Mutating a minibinder against molybdopterin synthase

The starting design is a 66-residue minibinder of three helices, modelled against the molybdopterin synthase catalytic subunit from Pseudomonadota. Everything said here about structures and binding comes from computed predictions, not measurements.

Target: MRILTTALDPAALTAELVNDRAHSQGALVTFVGMVRDLTNNPVTAMQLEHYPGMTEKSLTAIIGRARARWPLGQVLIAHRVGMLHPGEPIVFVGVTGSHRREAFAACEFLMDYLKTEAPFWKKEFTPEGERWVEAKQSDDEAAKRWRAARQQQQ

Starting design: SEREERIERQLEIFEDFLEDIEDPEREKENLERIASKTGTGEEMREFLKKAEPIFEKFIERRRRQQ

Here is the predicted structure of the unmutated complex.
């Protein structure tokens, strides 16, 4: 995992996963989160803060939990901190594995836990001022699915 | 609440992180720098408010063992 103060390069990060000389793998899943660049979005800039050291330990622990659940090949999380603007990549998650189902599930798991457990705090800037963004209930609910052994289909 | 559960999990990670630090005085400076940010969000403030006494107990324990 990596915490970066400079721009993410998702293409280069994807190439690292493909070229790692790891044995042949059946699937590669990537996710790139970006600062929303929507016409009606008032946000002009975003500042991402984190807790150095703790953030890295948190991401490492989240990766370890994913590896305990699925047989995975390579796992890469790269997260930007500092000042970002609309359209800029915030986070890259890359997962390889033998089958697409596990790679998709692990990628979703990593994002859901990262959004709720990693100590990232976001300040948004608008023409009217700035504000710290609070966690969303939908993010909590997504992460909760992974913890609960609920029998939804039964 | 879900917010309280989230902060509790972060505090557990914080405790594990404290056991790995090599320089407690540098970490004290880092915590103070993070806590001094004006206009911190409510969740960030709540995490820091609960993290500070955990850190102080850790520092006291560490100094007593030296």
């Amino acid at each position: 995992m990596r915490i970066l103060t400079t721009a993410l390069d998702p293409a280069a990060l994807t190439a690292e996963l493909v070229n790692d000389r790891a044995h042949s793998q059946g699937a590669l899943v990537t996710f790139v989160g970006m600062v929303r660049d929507l016409t009606n979005n008032p946000v002009t800039a975003m500042q991402l803060e984190h807790y150095p050291g703790m953030t890295e330990k948190s991401l490492t622990a989240i990766i370890g939990r994913a590896r305990a659940r699925w047989p995975l090949g390579q796992v890469l999380i790269a997260h930007r901190v500092g000042m970002l603007h609309p359209g800029e990549p915030i986070v890259f998650v890359g997962v390889t594995g033998s089958h697409r189902r596990e790679a998709f599930a692990a990628c979703e798991f990593l994002m859901d836990y990262l959004k709720t457990e990693a100590p990232f705090w976001k300040k948004e800037f608008t023409p009217e001022g700035e504000r710290w963004v609070e966690a969303k209930q939908s993010d909590d609910e997504a992460a909760k699915r992974w913890r609960a052994a609920r029998q939804q289909q039964q | 609440s879900e917010r309280e559960e989230r902060i509790e999990r972060q505090l557990e990670i914080f405790e594990d992180f404290l056991e790995d630090i090599e320089d407690p005085e540098r970490e004290k400076e880092n915590l103070e720098r993070i806590a001094s940010k004006t206009g911190t969000g409510e969740e960030m403030r709540e995490f820091l408010k609960k993290a500070e006494p955990i850190f102080e107990k850790f520092i006291e324990r560490r100094r007593r063992q030296q």

The binder's first helix lays Ile13, Phe14 and Phe17 across the surface around target Met54, with salt bridges on either side. Its second helix gathers around target Tyr51, a loop residue. Its third helix reaches target Met54, Trp121 and Glu134. All mutations are in the binder, and each trial is compared with the current lead, initially this design.

The first trial puts aspartate in place of Glu43, which sits in the third helix near the like charge of target Glu134. Predicted affinity rises, and this becomes the current lead. Asp43 remains near that charge, but packs against target Glu134 and hydrogen-bonds with it and with the backbone of target Ala135. The shorter side chain probably fits this loop better.

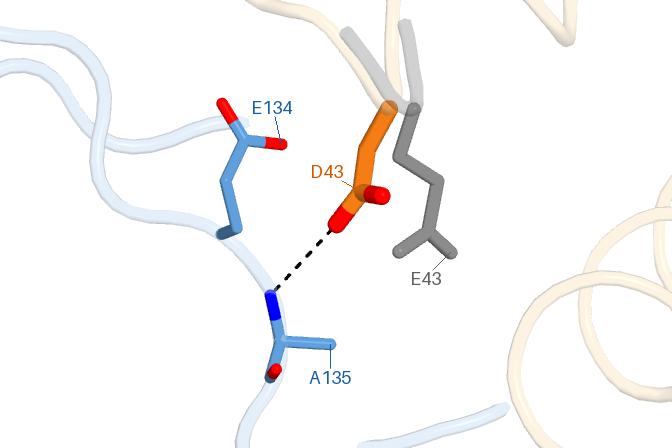
Aspartate in place of Glu43 by target Glu134 and Ala135, with the old side chain gray, the new one orange and target residues blue. Dashes in these pictures mark polar contacts in a single prediction; the description keeps to bonds found in a majority of the models.

Next comes lysine in place of Gln10, a first-helix residue resting on target Glu117. The design is less likely to bind, by the model. Lys10 still packs there but forms no salt bridge, so its charge may go uncompensated.

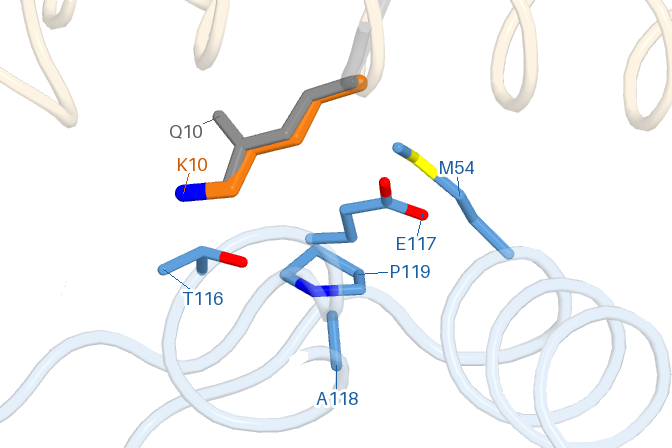
Lysine in place of Gln10, near target Thr116 and Glu117.

The third trial pairs proline in place of Ile13, which packs on target Met54 and Ser58, with glutamate in place of Leu31, which packs on target Tyr51. Predicted affinity falls sharply, and the model finds no reliable placement for the binder. Proline may disrupt the first helix, and glutamate brings charge to a hydrophobic contact; either could be responsible.

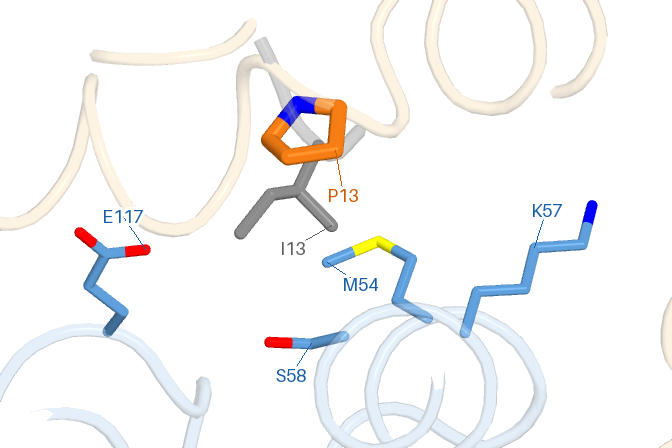
Proline in place of Ile13, near target Met54 and Ser58.

Asparagine goes in place of Phe17, which spans target Tyr51, Gly53, Met54 and Lys57, and valine in place of Leu31, against target Tyr51. Predicted affinity falls. Asn17 keeps only target Gly53 and Lys57, while Val31 hardly reaches the tyrosine. Both side chains are smaller, which likely leaves the patch underfilled.

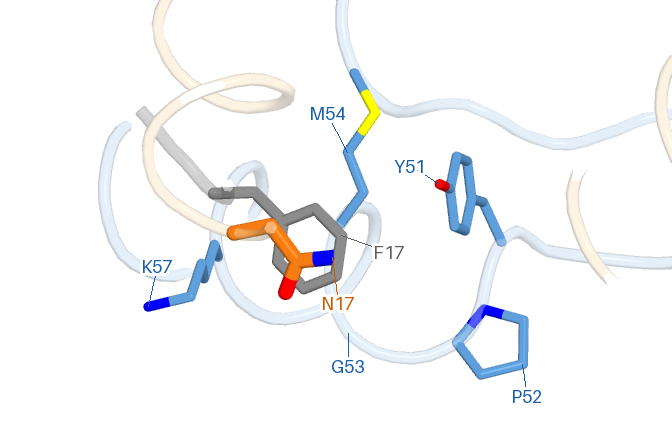
Asparagine in place of Phe17, beside target residues Tyr51 to Met54 and Lys57.

The fifth trial has tyrosine in place of Phe17, on that same patch, and leucine in place of Asn30, a second-helix residue with no steady target contact. Predicted affinity is about unchanged, and neither is kept. Tyr17 preserves the ring's contacts and Leu30 packs on target Tyr51 and Pro52, without net benefit.

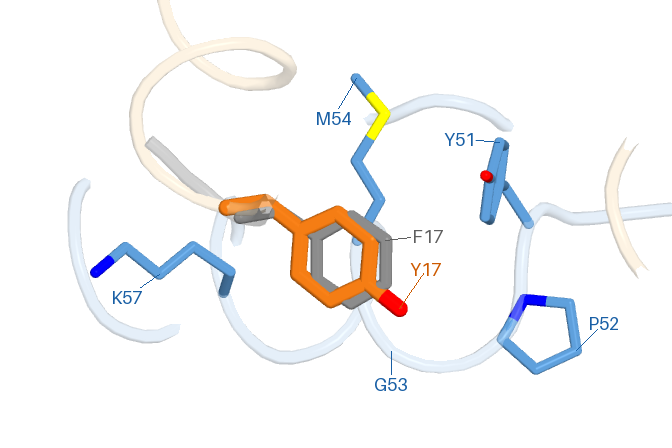
Tyrosine in place of Phe17, beside target Tyr51, Gly53, Met54 and Lys57.

Tyrosine in place of Phe17 is now paired with valine in place of Glu27, which hydrogen-bonds to target Tyr51 from the second helix. By the model, this design is less likely to bind. Tyr17 lacks the contact with target Lys57, and Val27 bonds to target Tyr51 only through its own backbone. Losing the glutamate side chain is a plausible cause, though not isolated here.

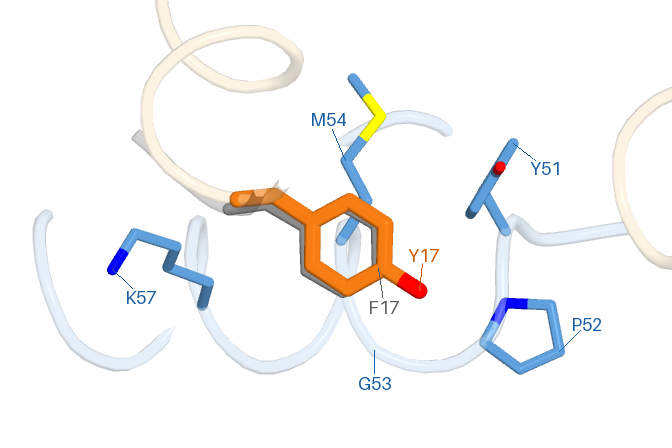
Tyrosine in place of Phe17, with target residues Tyr51 to Met54 and Lys57.

Leucine in place of Asn30, which has no lasting target contact, is then tried alone. Predicted affinity falls. Leu30 again packs on target Tyr51 and Pro52, so the contacts do not explain the decline. By comparison with the fifth trial, Tyr17 may have offset a cost there.

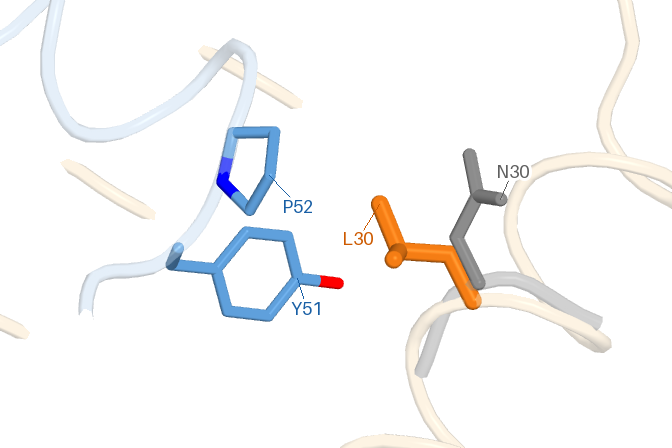
Leucine in place of Asn30, beside target Tyr51 and Pro52.

The eighth trial puts histidine in place of Lys37, which forms a salt bridge with target Glu49, and isoleucine in place of Gly41, a loop residue grazing target Trp132 and Glu134. Predicted affinity holds roughly level, and the current lead stays. The His37 backbone bonds to target Trp132, and Ile41 packs on target Trp121 and Trp132. These gains may be cancelled by loss of the salt bridge and of binder Asp43's contacts with target Glu134.

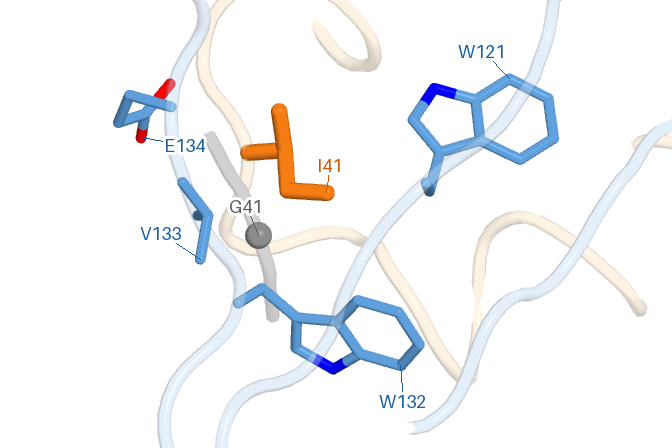
Isoleucine in place of Gly41, near target Trp121, Trp132 and Glu134.

Tryptophan goes in place of both Glu27, the hydrogen-bond partner of target Tyr51, and Phe47, which packs from the third helix on target Tyr51, Met54 and Trp121. The design is far less likely to bind, by the model. Trp47 keeps the same neighbors, while Trp27 packs on target Tyr51 and Pro52 and bonds to the tyrosine through its backbone. Crowding or the missing glutamate could be responsible.

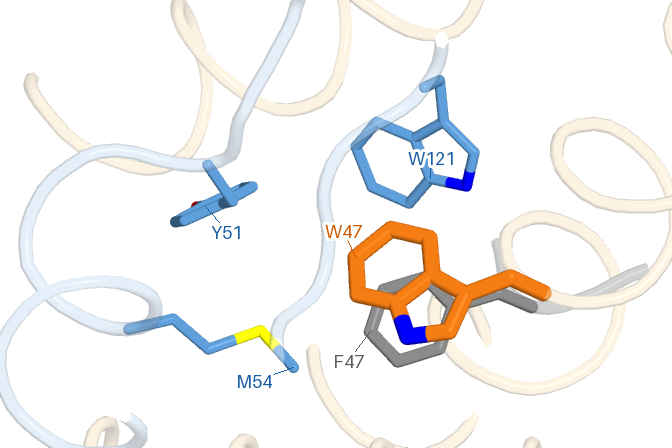
Tryptophan in place of Phe47, among target Tyr51, Met54 and Trp121.

The tenth trial combines tyrosine in place of Phe17, on the patch around target Met54, with alanine in place of Thr38, which brushes target Trp132 from the end of the second helix. Predicted affinity rises, and both mutations enter the current lead. Tyr17 covers target Gly53, Met54 and Lys57, though not Tyr51 in this model, and the Ala38 backbone hydrogen-bonds to target Trp132. A smaller side chain may let that backbone approach, but neither mutation can be credited alone.

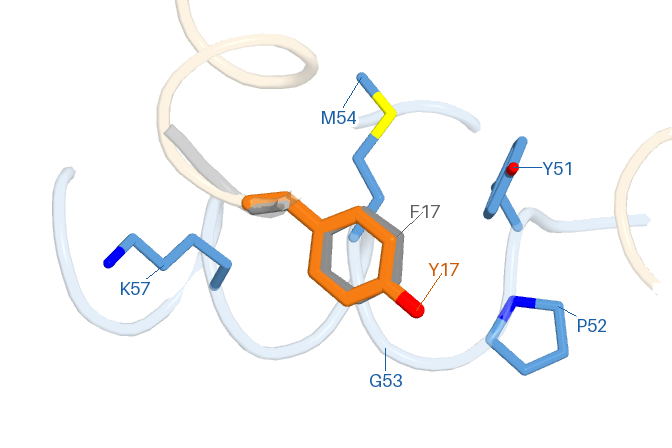
Tyrosine in place of Phe17, near target Gly53, Met54 and Lys57.

Alanine is tried in place of Ile13, which now packs on target Met54, Ser58 and Glu117. The design is about as likely to bind, by the model, and is not adopted. Ala13 makes only faint contact with target Met54 and Ser58, suggesting that bulk here matters less than the packing implies.

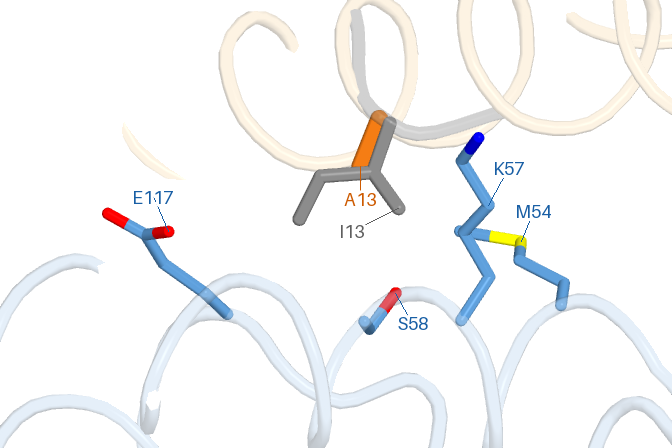
Alanine in place of Ile13, near target Met54, Ser58 and Glu117.

The twelfth trial puts asparagine in place of Gln10, which packs on target Glu117 and now bonds to the backbone of target Thr116, and isoleucine in place of Met44, which lies on target Trp121 and Trp132. Predicted affinity falls. Asn10 loses the hydrogen bond and most of its packing, and Ile44 retains only target Trp121. Shorter reach at either position could account for this.

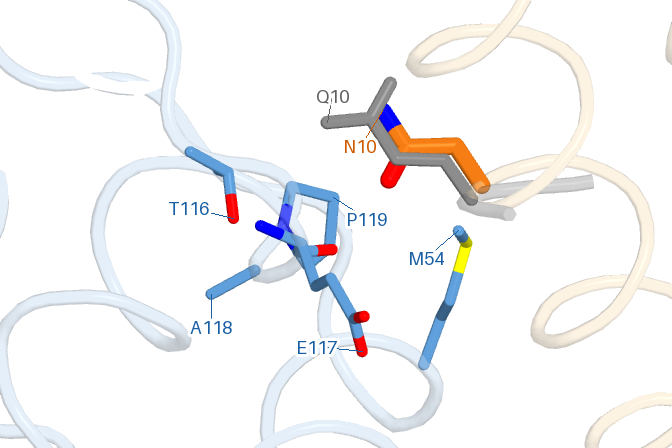
Asparagine in place of Gln10, near target Met54, Thr116 and Glu117.

Lysine goes in place of both Glu27, bonded to target Tyr51, and Asp43, bonded to target Glu134 and Ala135. A steep fall in predicted affinity follows. Lys27 has no stable target contact, and Lys43 merely packs on target Ala135, with no salt bridge to the neighboring glutamate. The lost hydrogen bonds probably matter more than relief of the like-charge pairing.

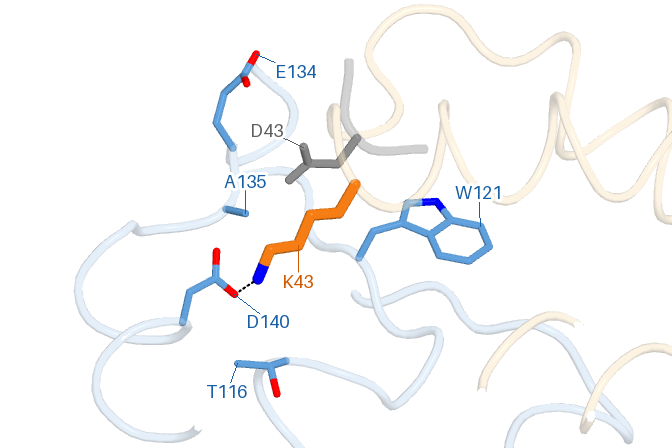
Lysine in place of Asp43, near target Glu134 and Ala135.

Next is glutamine in place of Asp16, a first-helix residue only just touching target Lys57. The design is more likely to bind, by the model, and becomes the current lead. Gln16 touches that lysine just as lightly, while binder Ile13 now packs against it. The contacts explain little, although glutamine's greater helix propensity may help.

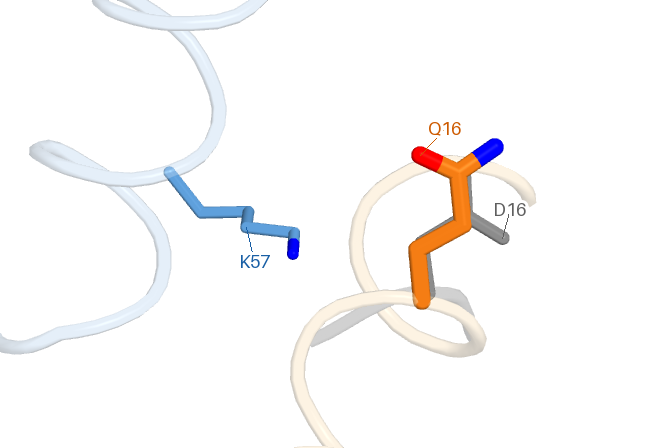
Glutamine in place of Asp16, beside target Lys57.

The fifteenth trial tests phenylalanine in place of Glu27, the hydrogen-bond partner of target Tyr51. Predicted affinity falls greatly. Phe27 only skims target Tyr51 and Pro52, binder Phe14 loses its packing on that tyrosine, and binder Gln10 loses its contacts with target Thr116 and Glu117. This single mutation suggests that the glutamate helps seat the wider interface, consistent with the decline in every design that replaces it.

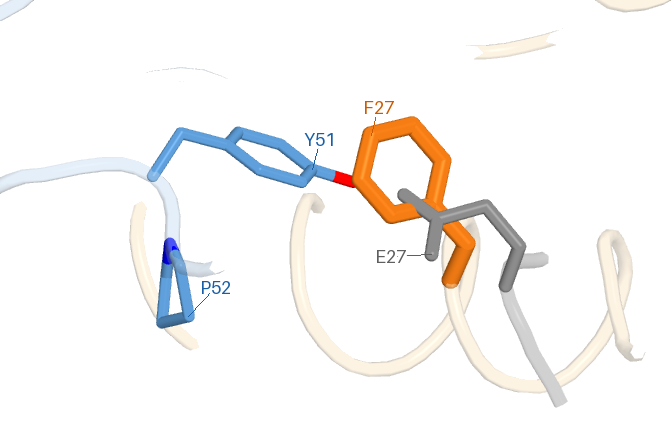
Phenylalanine in place of Glu27, beside target Tyr51 and Pro52.

Leucine is tried in place of Glu2, which packs on target Asp140 and forms a salt bridge with target Lys144. Predicted affinity hardly moves, so Glu2 stays. Leu2 lies against target Asp140, Glu141 and Lys144, perhaps trading the salt bridge for packing of similar worth.

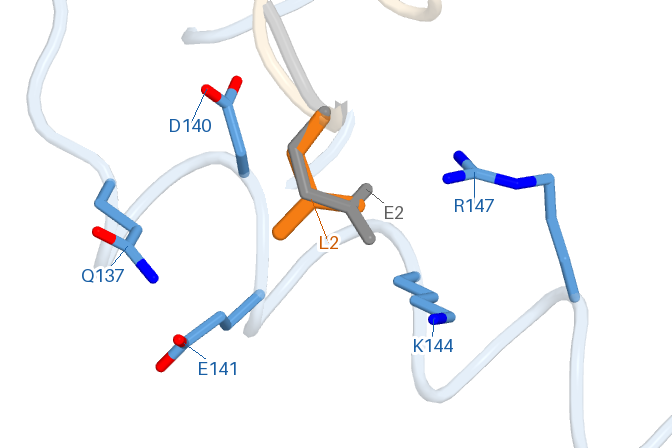
Leucine in place of Glu2, near target Asp140, Glu141 and Lys144.

Leucine in place of Asn30 returns, with the asparagine now lightly touching target Tyr51 and Pro52. The model finds the design about equally likely to bind, and the current lead stands. Leu30 packs on both residues, but binder Ile34 loses target Pro52, so one contact may simply displace another.

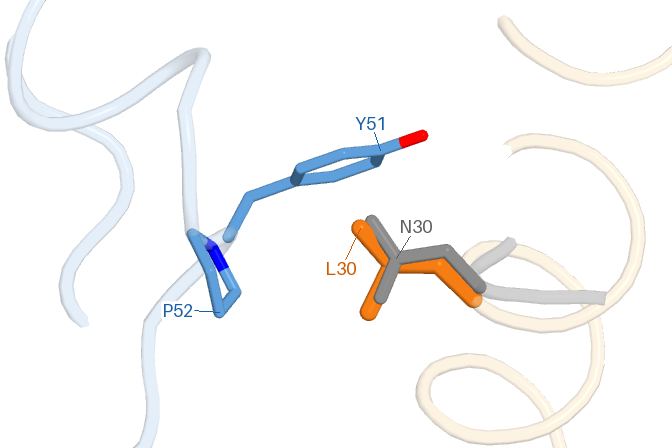
Leucine in place of Asn30, next to target Tyr51 and Pro52.

The eighteenth trial has asparagine in place of Phe14, which packs on target Tyr51 and Met54, and arginine in place of Lys37, which packs and forms a salt bridge with target Glu49. Predicted affinity drops steeply. Arg37 keeps the bridge but not the packing. Asn14 leaves target Tyr51, packs on target Met54 and Pro119, and hydrogen-bonds to target Ser58 and the Glu117 backbone. The binder shifts, and its Glu2 loses target Asp140 and Lys144. The missing ring is the likelier cause, though it is not tested alone.

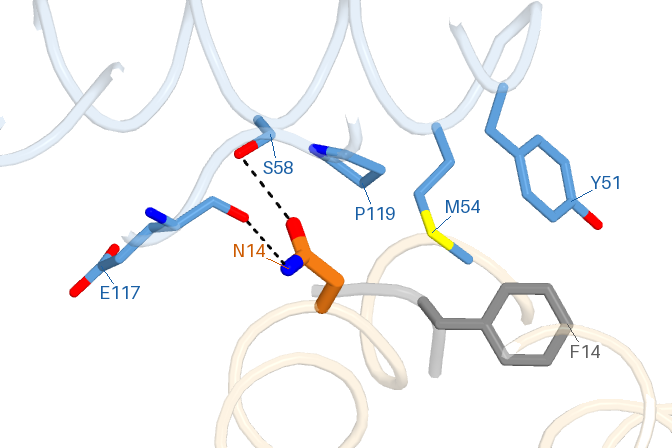
Asparagine in place of Phe14, among target Tyr51, Met54, Ser58, Glu117 and Pro119.

The best design overall comes from the fourteenth trial and carries Gln16, Tyr17, Ala38 and Asp43. Its predicted affinity is far above that of the start, and its interface is modelled with confidence.

Final design: SEREERIERQLEIFEQYLEDIEDPEREKENLERIASKAGTGEDMREFLKKAEPIFEKFIERRRRQQ

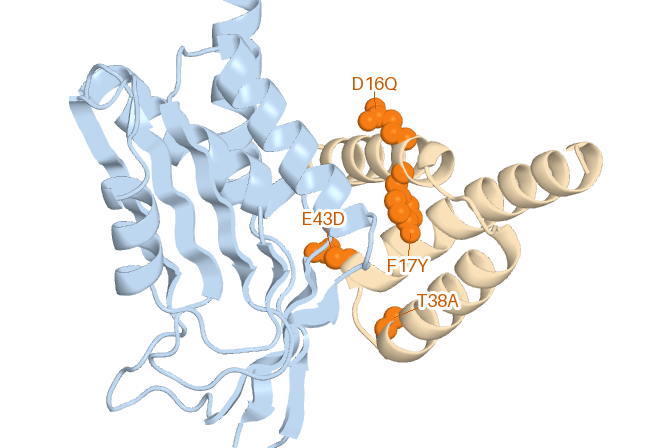
The final complex, with the target pale blue, the binder pale orange and side chains that differ from the start as orange spheres.

The predictions favor a hydrophobic cover over target Tyr51, Met54 and Trp121: aromatic rings at binder positions 14, 17 and 47, supported by Leu31, Ile34 and Met44, though much of this evidence comes from paired mutations. Around that cover they favor well-placed polar groups, most clearly binder Glu27 at target Tyr51, along with Gln10 at target Thr116 and Glu117 and the short Asp43 at target Glu134 and Ala135. Glutamine suits binder position 16, and alanine at 38, alongside Tyr17, allows a backbone bond to target Trp132. Salt bridges to target Glu49, Lys57, Glu117, Asp140 and Lys144 line the rim, while binder positions 2 and 13 tolerate leucine and alanine respectively.

The predictions argue against replacing binder Glu27, exchanging the central rings for small polar residues, putting proline within the first helix, or adding lysine just because a target glutamate is nearby. Extra hydrophobic contact, as at binder position 30, does not by itself raise predicted affinity.